How does a small helical protein cover a surface that is greasy in one place and charged right beside it? This site on a PIN domain-containing protein from Pseudomonadota sets aromatic and aliphatic side chains among acidic and basic ones. Burying the nonpolar groups is generally favorable, but a charge stripped of its water needs a new partner. Our binder has 63 residues to meet both demands. Every structure and binding outcome here is computed, and none comes from an experiment.

Target sequence: MPNLPFPRVVLDTNTVMALWLFEDPALARLRDAIEVRQFTLVTRADALDELRHVLAYRQFGVAAERQAAILTGYAARVTLLPDRDGPALVDAPAQALPALPLCRDRDDQKFLEIARDGEASHLISRDKALLKLNRHRLLRSLFAVLTPENFAQAFASR

Starting binder, the initial running best: NLEIQAYNAFRKFVDEGYSKAEAREKLEEYLKQQPEENRARMREILEGMIKLLSKEIRKYPGQ

Predicted structure:
Amino acid sequence: MPNLPFPRVVLDTNTVMALWLFEDPALARLRDAIEVRQFTLVTRADALDELRHVLAYRQFGVAAERQAAILTGYAARVTLLPDRDGPALVDAPAQALPALPLCRDRDDQKFLEIARDGEASHLISRDKALLKLNRHRLLRSLFAVLTPENFAQAFASR
Amino acid sequence: NLEIQAYNAFRKFVDEGYSKAEAREKLEEYLKQQPEENRARMREILEGMIKLLSKEIRKYPGQ
């Protein structure tokens, strides 16, 4: 595994919304730590597309300028993984990547892939389908799945 | 502010493990306790959160 200066983490879409759209006060310490780059965020273009779509929900009523500011700010903070469609990357040895459990919520499978491919230590989510995979035998040597509250508590204790 | 209040109410009911139908009932009861002028905005936020949990994300292009 590469030696990285900080933990690498993946946020699911709901966590990004809690951090920067809703500015959840319970997550203020975590938001501050991310903004001063105490650890590295990793994502992929399809997860960014999901964030863009969710920010545009009419129900949230977010002005277009604020939608763009949140998306651009998040994109500037993340390390973007290569697209999965590259022939050279697809042609790498078929067994180069560890196997993943299947998440029952198929929309969330991409976050498991991003965490594996980005060599993250943590996937941060409040989704119960993802959280129940924490400590799954296929993930034990790869990454943990924690709520943003539990991750923030563990991070603050280090 | 109203957005955070609605969001926190939603998180509370989801975290308590209510079924989707039970959570909607609890949220409507919550809304009745709010000042009438705030209810429409708070309801919109709650519906957005429900939409996000119900996998409406899969309907956008690039899935």
């Amino acid at each position: 595994m590469p030696n990285l200066p900080f933990p690498r983490v993946v946020l699911d879409t709901n966590t990004v919304m809690a951090l920067w759209l809703f500015e959840d006060p319970a997550l203020a310490r975590l938001r501050d730590a991310i903004e001063v780059r105490q650890f590295t965020l990793v994502t992929r273009a399809d997860a960014l597309d999901e964030l863009r779509h969710v920010l545009a929900y009419r129900q949230f009523g977010v002005a277009a300028e604020r939608q763009a500011a949140i998306l651009t700010g998040y994109a500037a903070r993340v390390t973007l993984l290569p697209d999965r469609d590259g022939p050279a990357l697809v042609d790498a040895p078929a067994q180069a990547l560890p196997a993943l459990p299947l998440c029952r919520d198929r929309d969330d499978q991409k976050f498991l892939e991003i965490a594996r491919d980005g060599e993250a230590s943590h996937l941060i989510s409040r989704d119960k389908a993802l959280l129940k995979l924490n400590r799954h035998r296929l993930l034990r040597s790869l990454f943990a799945v924690l709520t943003p509250e539990n991750f923030a508590q563990a991070f603050a204790s280090r | 502010n109203l957005e955070i209040q609605a969001y926190n109410a939603f998180r509370k009911f989801v975290d308590e493990g209510y079924s989707k139908a039970e959570a909607r009932e609890k949220l409507e009861e919550y809304l009745k306790q709010q000042p009438e002028e705030n209810r429409a905005r708070m309801r919109e936020i709650l519906e957005g959160m429900i939409k996000l949990l119900s996998k409406e994300i899969r309907k956008y292009p690039g899935q």

What happens with p.Tyr7Gln, in the binder's first helix?

Result: A large predicted loss. Tyr7 rests against target Ala18, Phe22 and Asp24 and hydrogen-bonds to target Arg126, whereas the glutamine variant cannot be placed reliably. Glutamine can form hydrogen bonds too, but probably cannot replace the ring's broad packing surface.

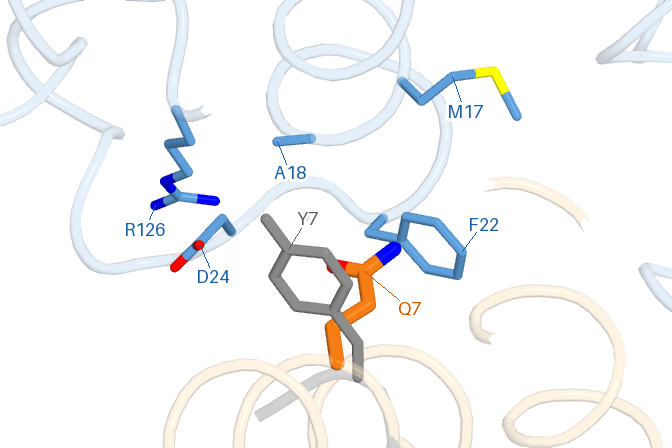
p.Tyr7Gln laid onto the earlier pose, with the old side chain gray, the new one orange, and target Met17, Ala18, Phe22, Asp24 and Arg126 blue. Each close-up shows one of several predicted models, with close polar atoms joined by dashes; only those that persist from model to model count as bonds in the text.

How does p.Lys51Val, in the third helix, fare?

Result: Predicted binding is essentially unchanged. Lysine lies against target Tyr57, which the shorter valine only grazes. The binder shifts: its Glu44 meets target Gln59, its Leu52 and Leu53 reach target Asn14, and its Ile45 loses its packing against target Phe60. These changes may offset one another, and Lys51 stays.

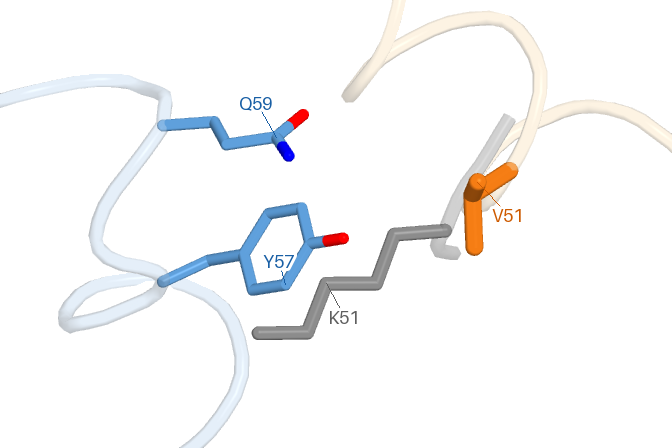
p.Lys51Val with target Tyr57 and Gln59.

What does a larger ring do in p.Tyr7Trp?

Result: It brings a predicted loss. Tyrosine's contacts give way to an uncertain binding arrangement. The setback is smaller than with glutamine, suggesting that an aromatic ring helps, while tyrosine's size and hydroxyl suit this partly polar spot better.

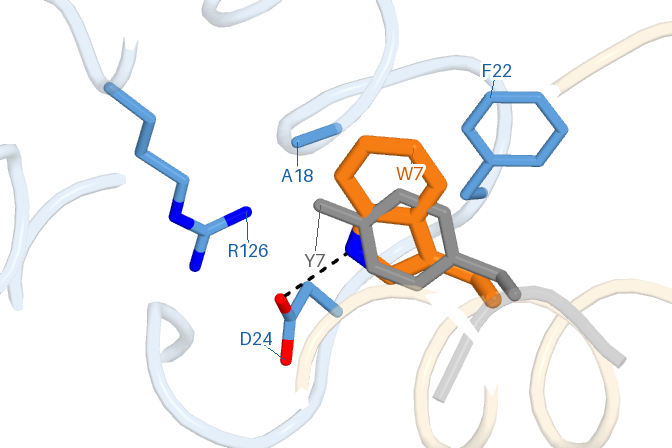
p.Tyr7Trp with target Ala18, Phe22, Asp24 and Arg126.

Does removing a charge from the third helix with p.Glu56Gln matter?

Result: The prediction stays level. Glutamate has no consistent partner on the target, and glutamine only brushes target Asn14 and Arg126, so little seems to be at stake. The mutation is not kept.

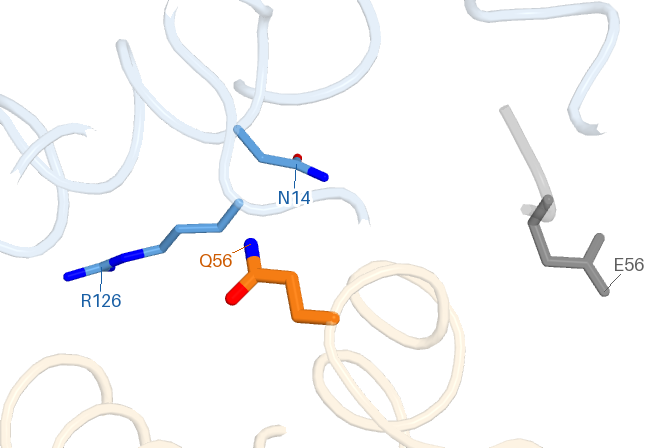
p.Glu56Gln near target Asn14 and Arg126, with the old binder laid onto the new pose.

What about p.Glu3Tyr, early in the first helix?

Result: This variant shows a predicted loss. Glu3 makes only glancing contact with target Phe22, and with tyrosine there is no dependable model of the complex. The ring may be too bulky here, despite a possible aromatic partner nearby.

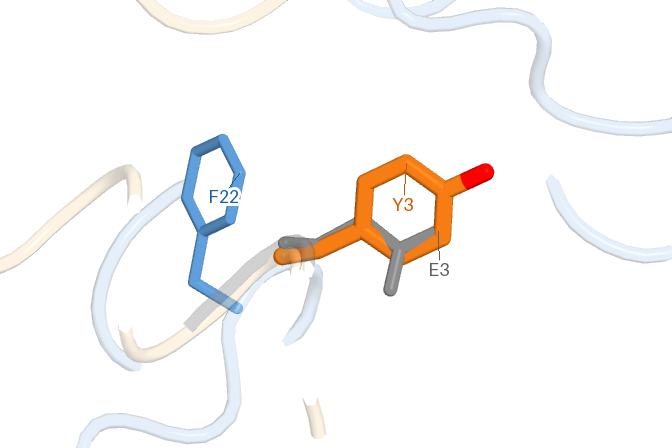
p.Glu3Tyr laid onto the earlier pose, beside target Phe22.

What follows from shortening a third-helix side chain with p.Arg41Ser?

Result: No appreciable predicted change. Arginine's hydrogen bond to the backbone of target Phe60 disappears, and serine finds no lasting partner. In the shifted pose, binder Leu53 meets target Asn14, while binder Lys55 gains a salt bridge to target Asp105 and a backbone hydrogen bond to target Lys128, perhaps compensating. The start remains the running best.

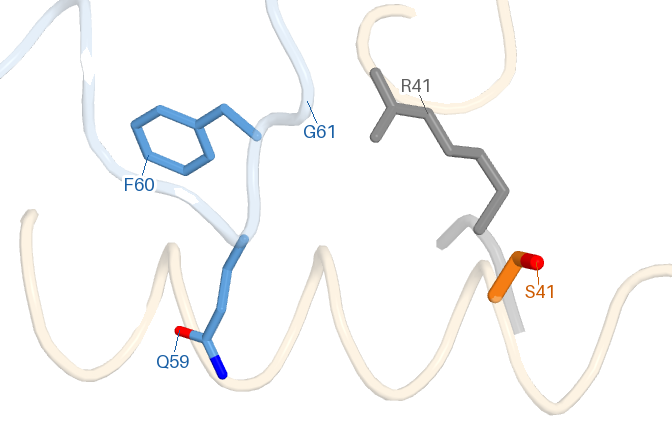
p.Arg41Ser with target Gln59, Phe60 and Gly61.

How do p.Gly48Gln in the third helix and p.Ile57Glu in the following loop do together?

Result: The pair gives a large predicted loss. Gly48 lightly touches target Tyr57, Gln59 and Phe60, Ile57 has no stable target contact, and the variant has no convincing placement. Glutamine might crowd a close approach that glycine allows, but neither mutation is tested alone.

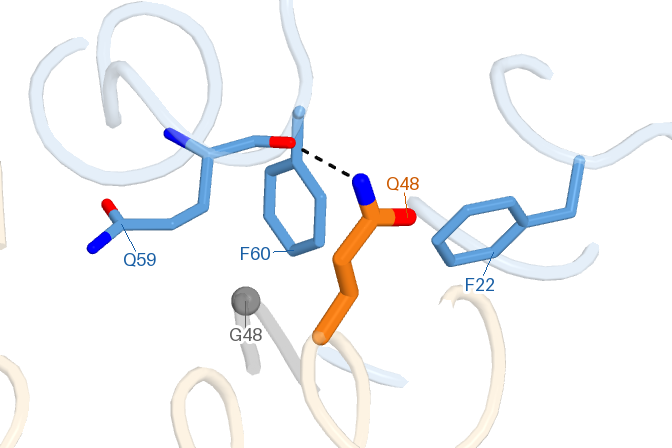
p.Gly48Gln with target Phe22, Gln59 and Phe60.

What is the effect of p.Ala23Ile, in the second helix?

Result: A large predicted gain, making this variant the running best. Neither side chain holds a contact with the target. The pose moves so that binder Glu44 meets target Gln59, binder Leu52 and Leu53 engage target Asn14, and binder Ile45 eases off target Phe60. The same changes accompany p.Lys51Val without benefit, so they do not explain the gain. Isoleucine may instead improve packing within the binder.

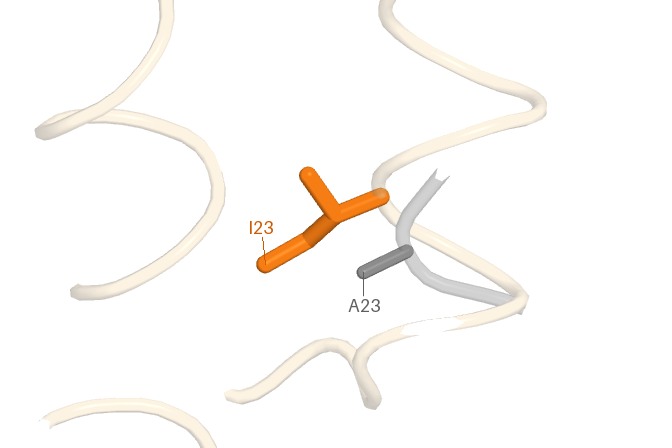
p.Ala23Ile, with no target residue near enough to be drawn.

With Ile23 in place, what does p.Met49Leu do in the third helix?

Result: It yields a predicted gain and is carried forward. Both side chains nestle against target Phe22 and Phe60, so the partners are unchanged. The less flexible leucine may fit these rings better in this particular design.

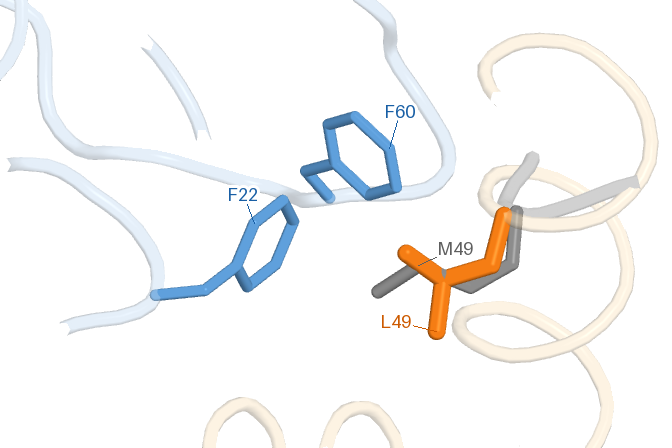
p.Met49Leu with target Phe22 and Phe60.

What comes of combining p.Glu3Ile in the first helix with p.Tyr30Trp in the second?

Result: A predicted gain, and both join the running best. Where Glu3 skims target Phe22 and Phe60, Ile3 packs against Phe22, as binder Leu52 now does too. Position 30 has no regular target contact before or after. A compact nonpolar residue may suit position 3 better than glutamate or tyrosine, but the credit belongs to the pair.

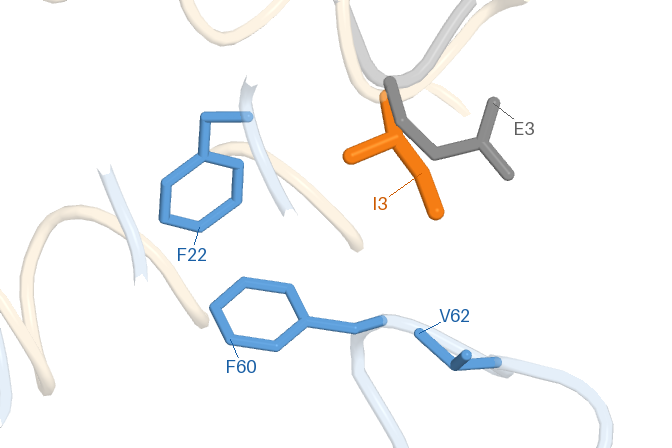
p.Glu3Ile with target Phe22, Phe60 and Val62.

How does the binder respond to p.Gln5Glu in the first helix plus p.Arg58Pro in the terminal loop?

Result: Predicted binding holds steady, and neither mutation is retained. Position 5 engages the target in neither form. Proline sits against target Lys128, which arginine scarcely reaches, but the added contact brings the pair no evident benefit.

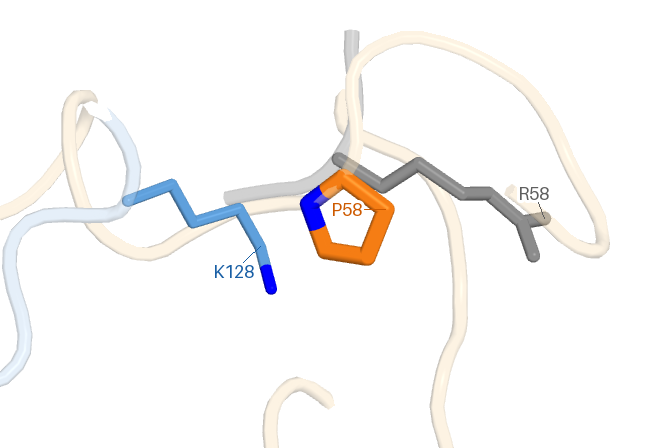
p.Arg58Pro with target Lys128.

What if p.Leu49Met now restores methionine?

Result: The prediction hardly moves, and Leu49 stays. Either residue covers target Phe22 and Phe60. The contacts do not explain why reversal costs so little; leucine's earlier advantage may depend on the surrounding sequence.

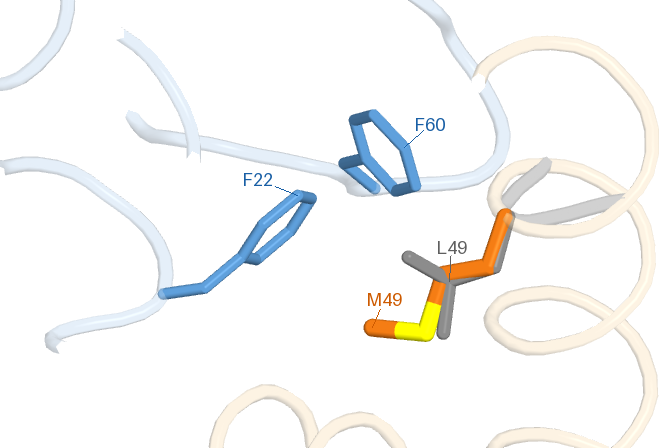
p.Leu49Met with target Phe22 and Phe60.

Does trading a charge for a ring with p.Arg41Tyr make a difference?

Result: Neither a gain nor a loss is predicted, so the running best stands. Arg41 here hydrogen-bonds to the backbone of target Gln59 and Phe60. Tyrosine keeps the Phe60 bond, while binder Glu44 loses its packing on target Gln59, suggesting that the Gln59 contacts contribute little.

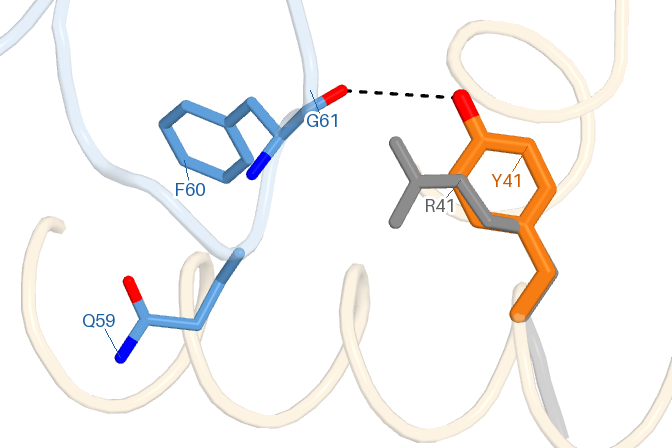
p.Arg41Tyr with target Gln59, Phe60 and Gly61.

What does adding a hydroxyl in the first helix with p.Phe13Tyr do?

Result: The variant is predicted to bind about as well, and is set aside. Neither ring makes a persistent target contact, and the binder apparently accommodates the extra polar group.

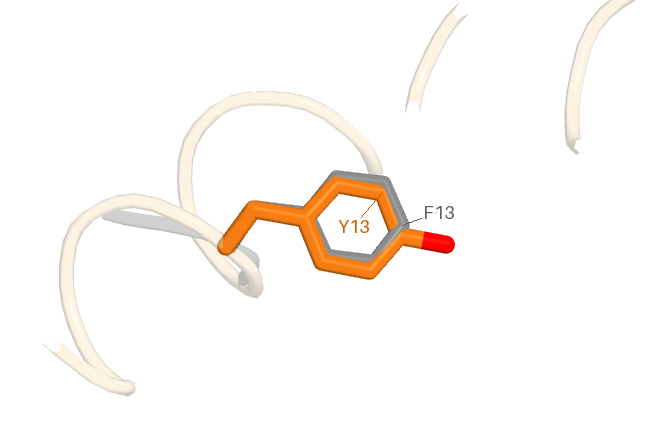
p.Phe13Tyr, with no target residue within drawing distance.

What happens when p.Arg41Glu reverses a charge?

Result: The predicted outcome is neutral, and Arg41 remains. The hydrogen bonds to the backbone of target Gln59 and Phe60 vanish, along with binder Glu44's packing on Gln59. With serine, tyrosine and glutamate all tolerated, these bonds appear dispensable.

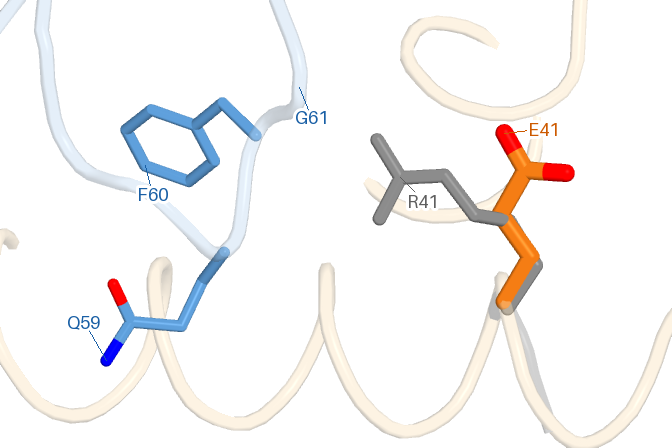
p.Arg41Glu with target Gln59, Phe60 and Gly61.

How does trimming a third-helix side chain with p.Ile45Val turn out?

Result: No real change is predicted, and Ile45 is kept. Both residues merely skirt target Gln59 and Phe60, so there is probably little packing to lose.

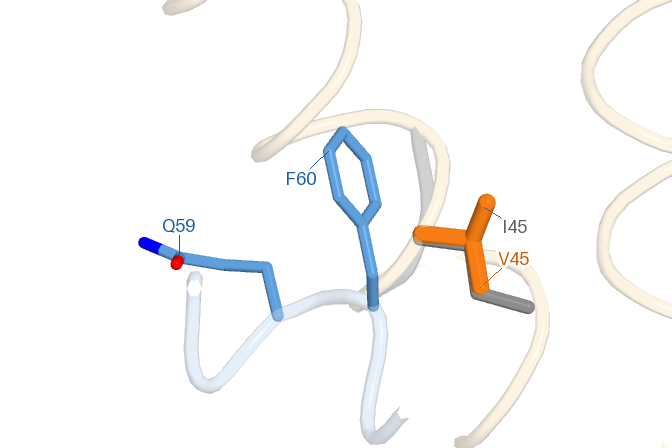
p.Ile45Val with target Gln59 and Phe60.

The best design overall carries p.Glu3Ile, p.Ala23Ile, p.Tyr30Trp and p.Met49Leu. It shows a large predicted gain over the start and has a confidently modelled interface.

Its sequence: NLIIQAYNAFRKFVDEGYSKAEIREKLEEWLKQQPEENRARMREILEGLIKLLSKEIRKYPGQ

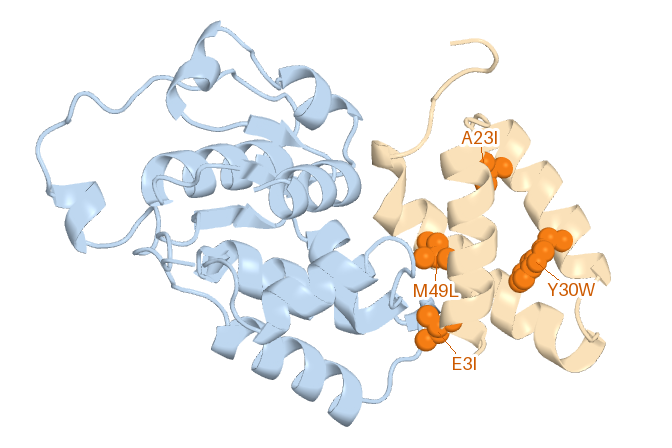
The whole final complex, with the target pale blue, the binder pale orange, and side chains that differ from the start as orange spheres.

So what does this target want from a binder? The predictions favor nonpolar cover for its phenylalanines. Binder Ile3 meets target Phe22, and leucine or methionine at binder position 49 spans target Phe22 and Phe60. Binder Leu52 reaches both rings, plus target Asn14, Met17, Val54 and Tyr57. Among the charges, binder Tyr7 hydrogen-bonds to target Asp24 and Arg126 while resting on Phe22, and binder Lys55 forms salt bridges with target Asp105 and Asp108. Tyrosine at position 7 has direct support from the variants, whereas the roles of Leu52 and Lys55 rest on modelled contacts alone.

Away from the interface, the predictions favor isoleucine over alanine at binder position 23, and support Trp30 only in company with Ile3. They leave considerable freedom at binder position 41. They argue against glutamine or tryptophan at binder position 7, tyrosine at position 3, and the combination of Gln48 with Glu57.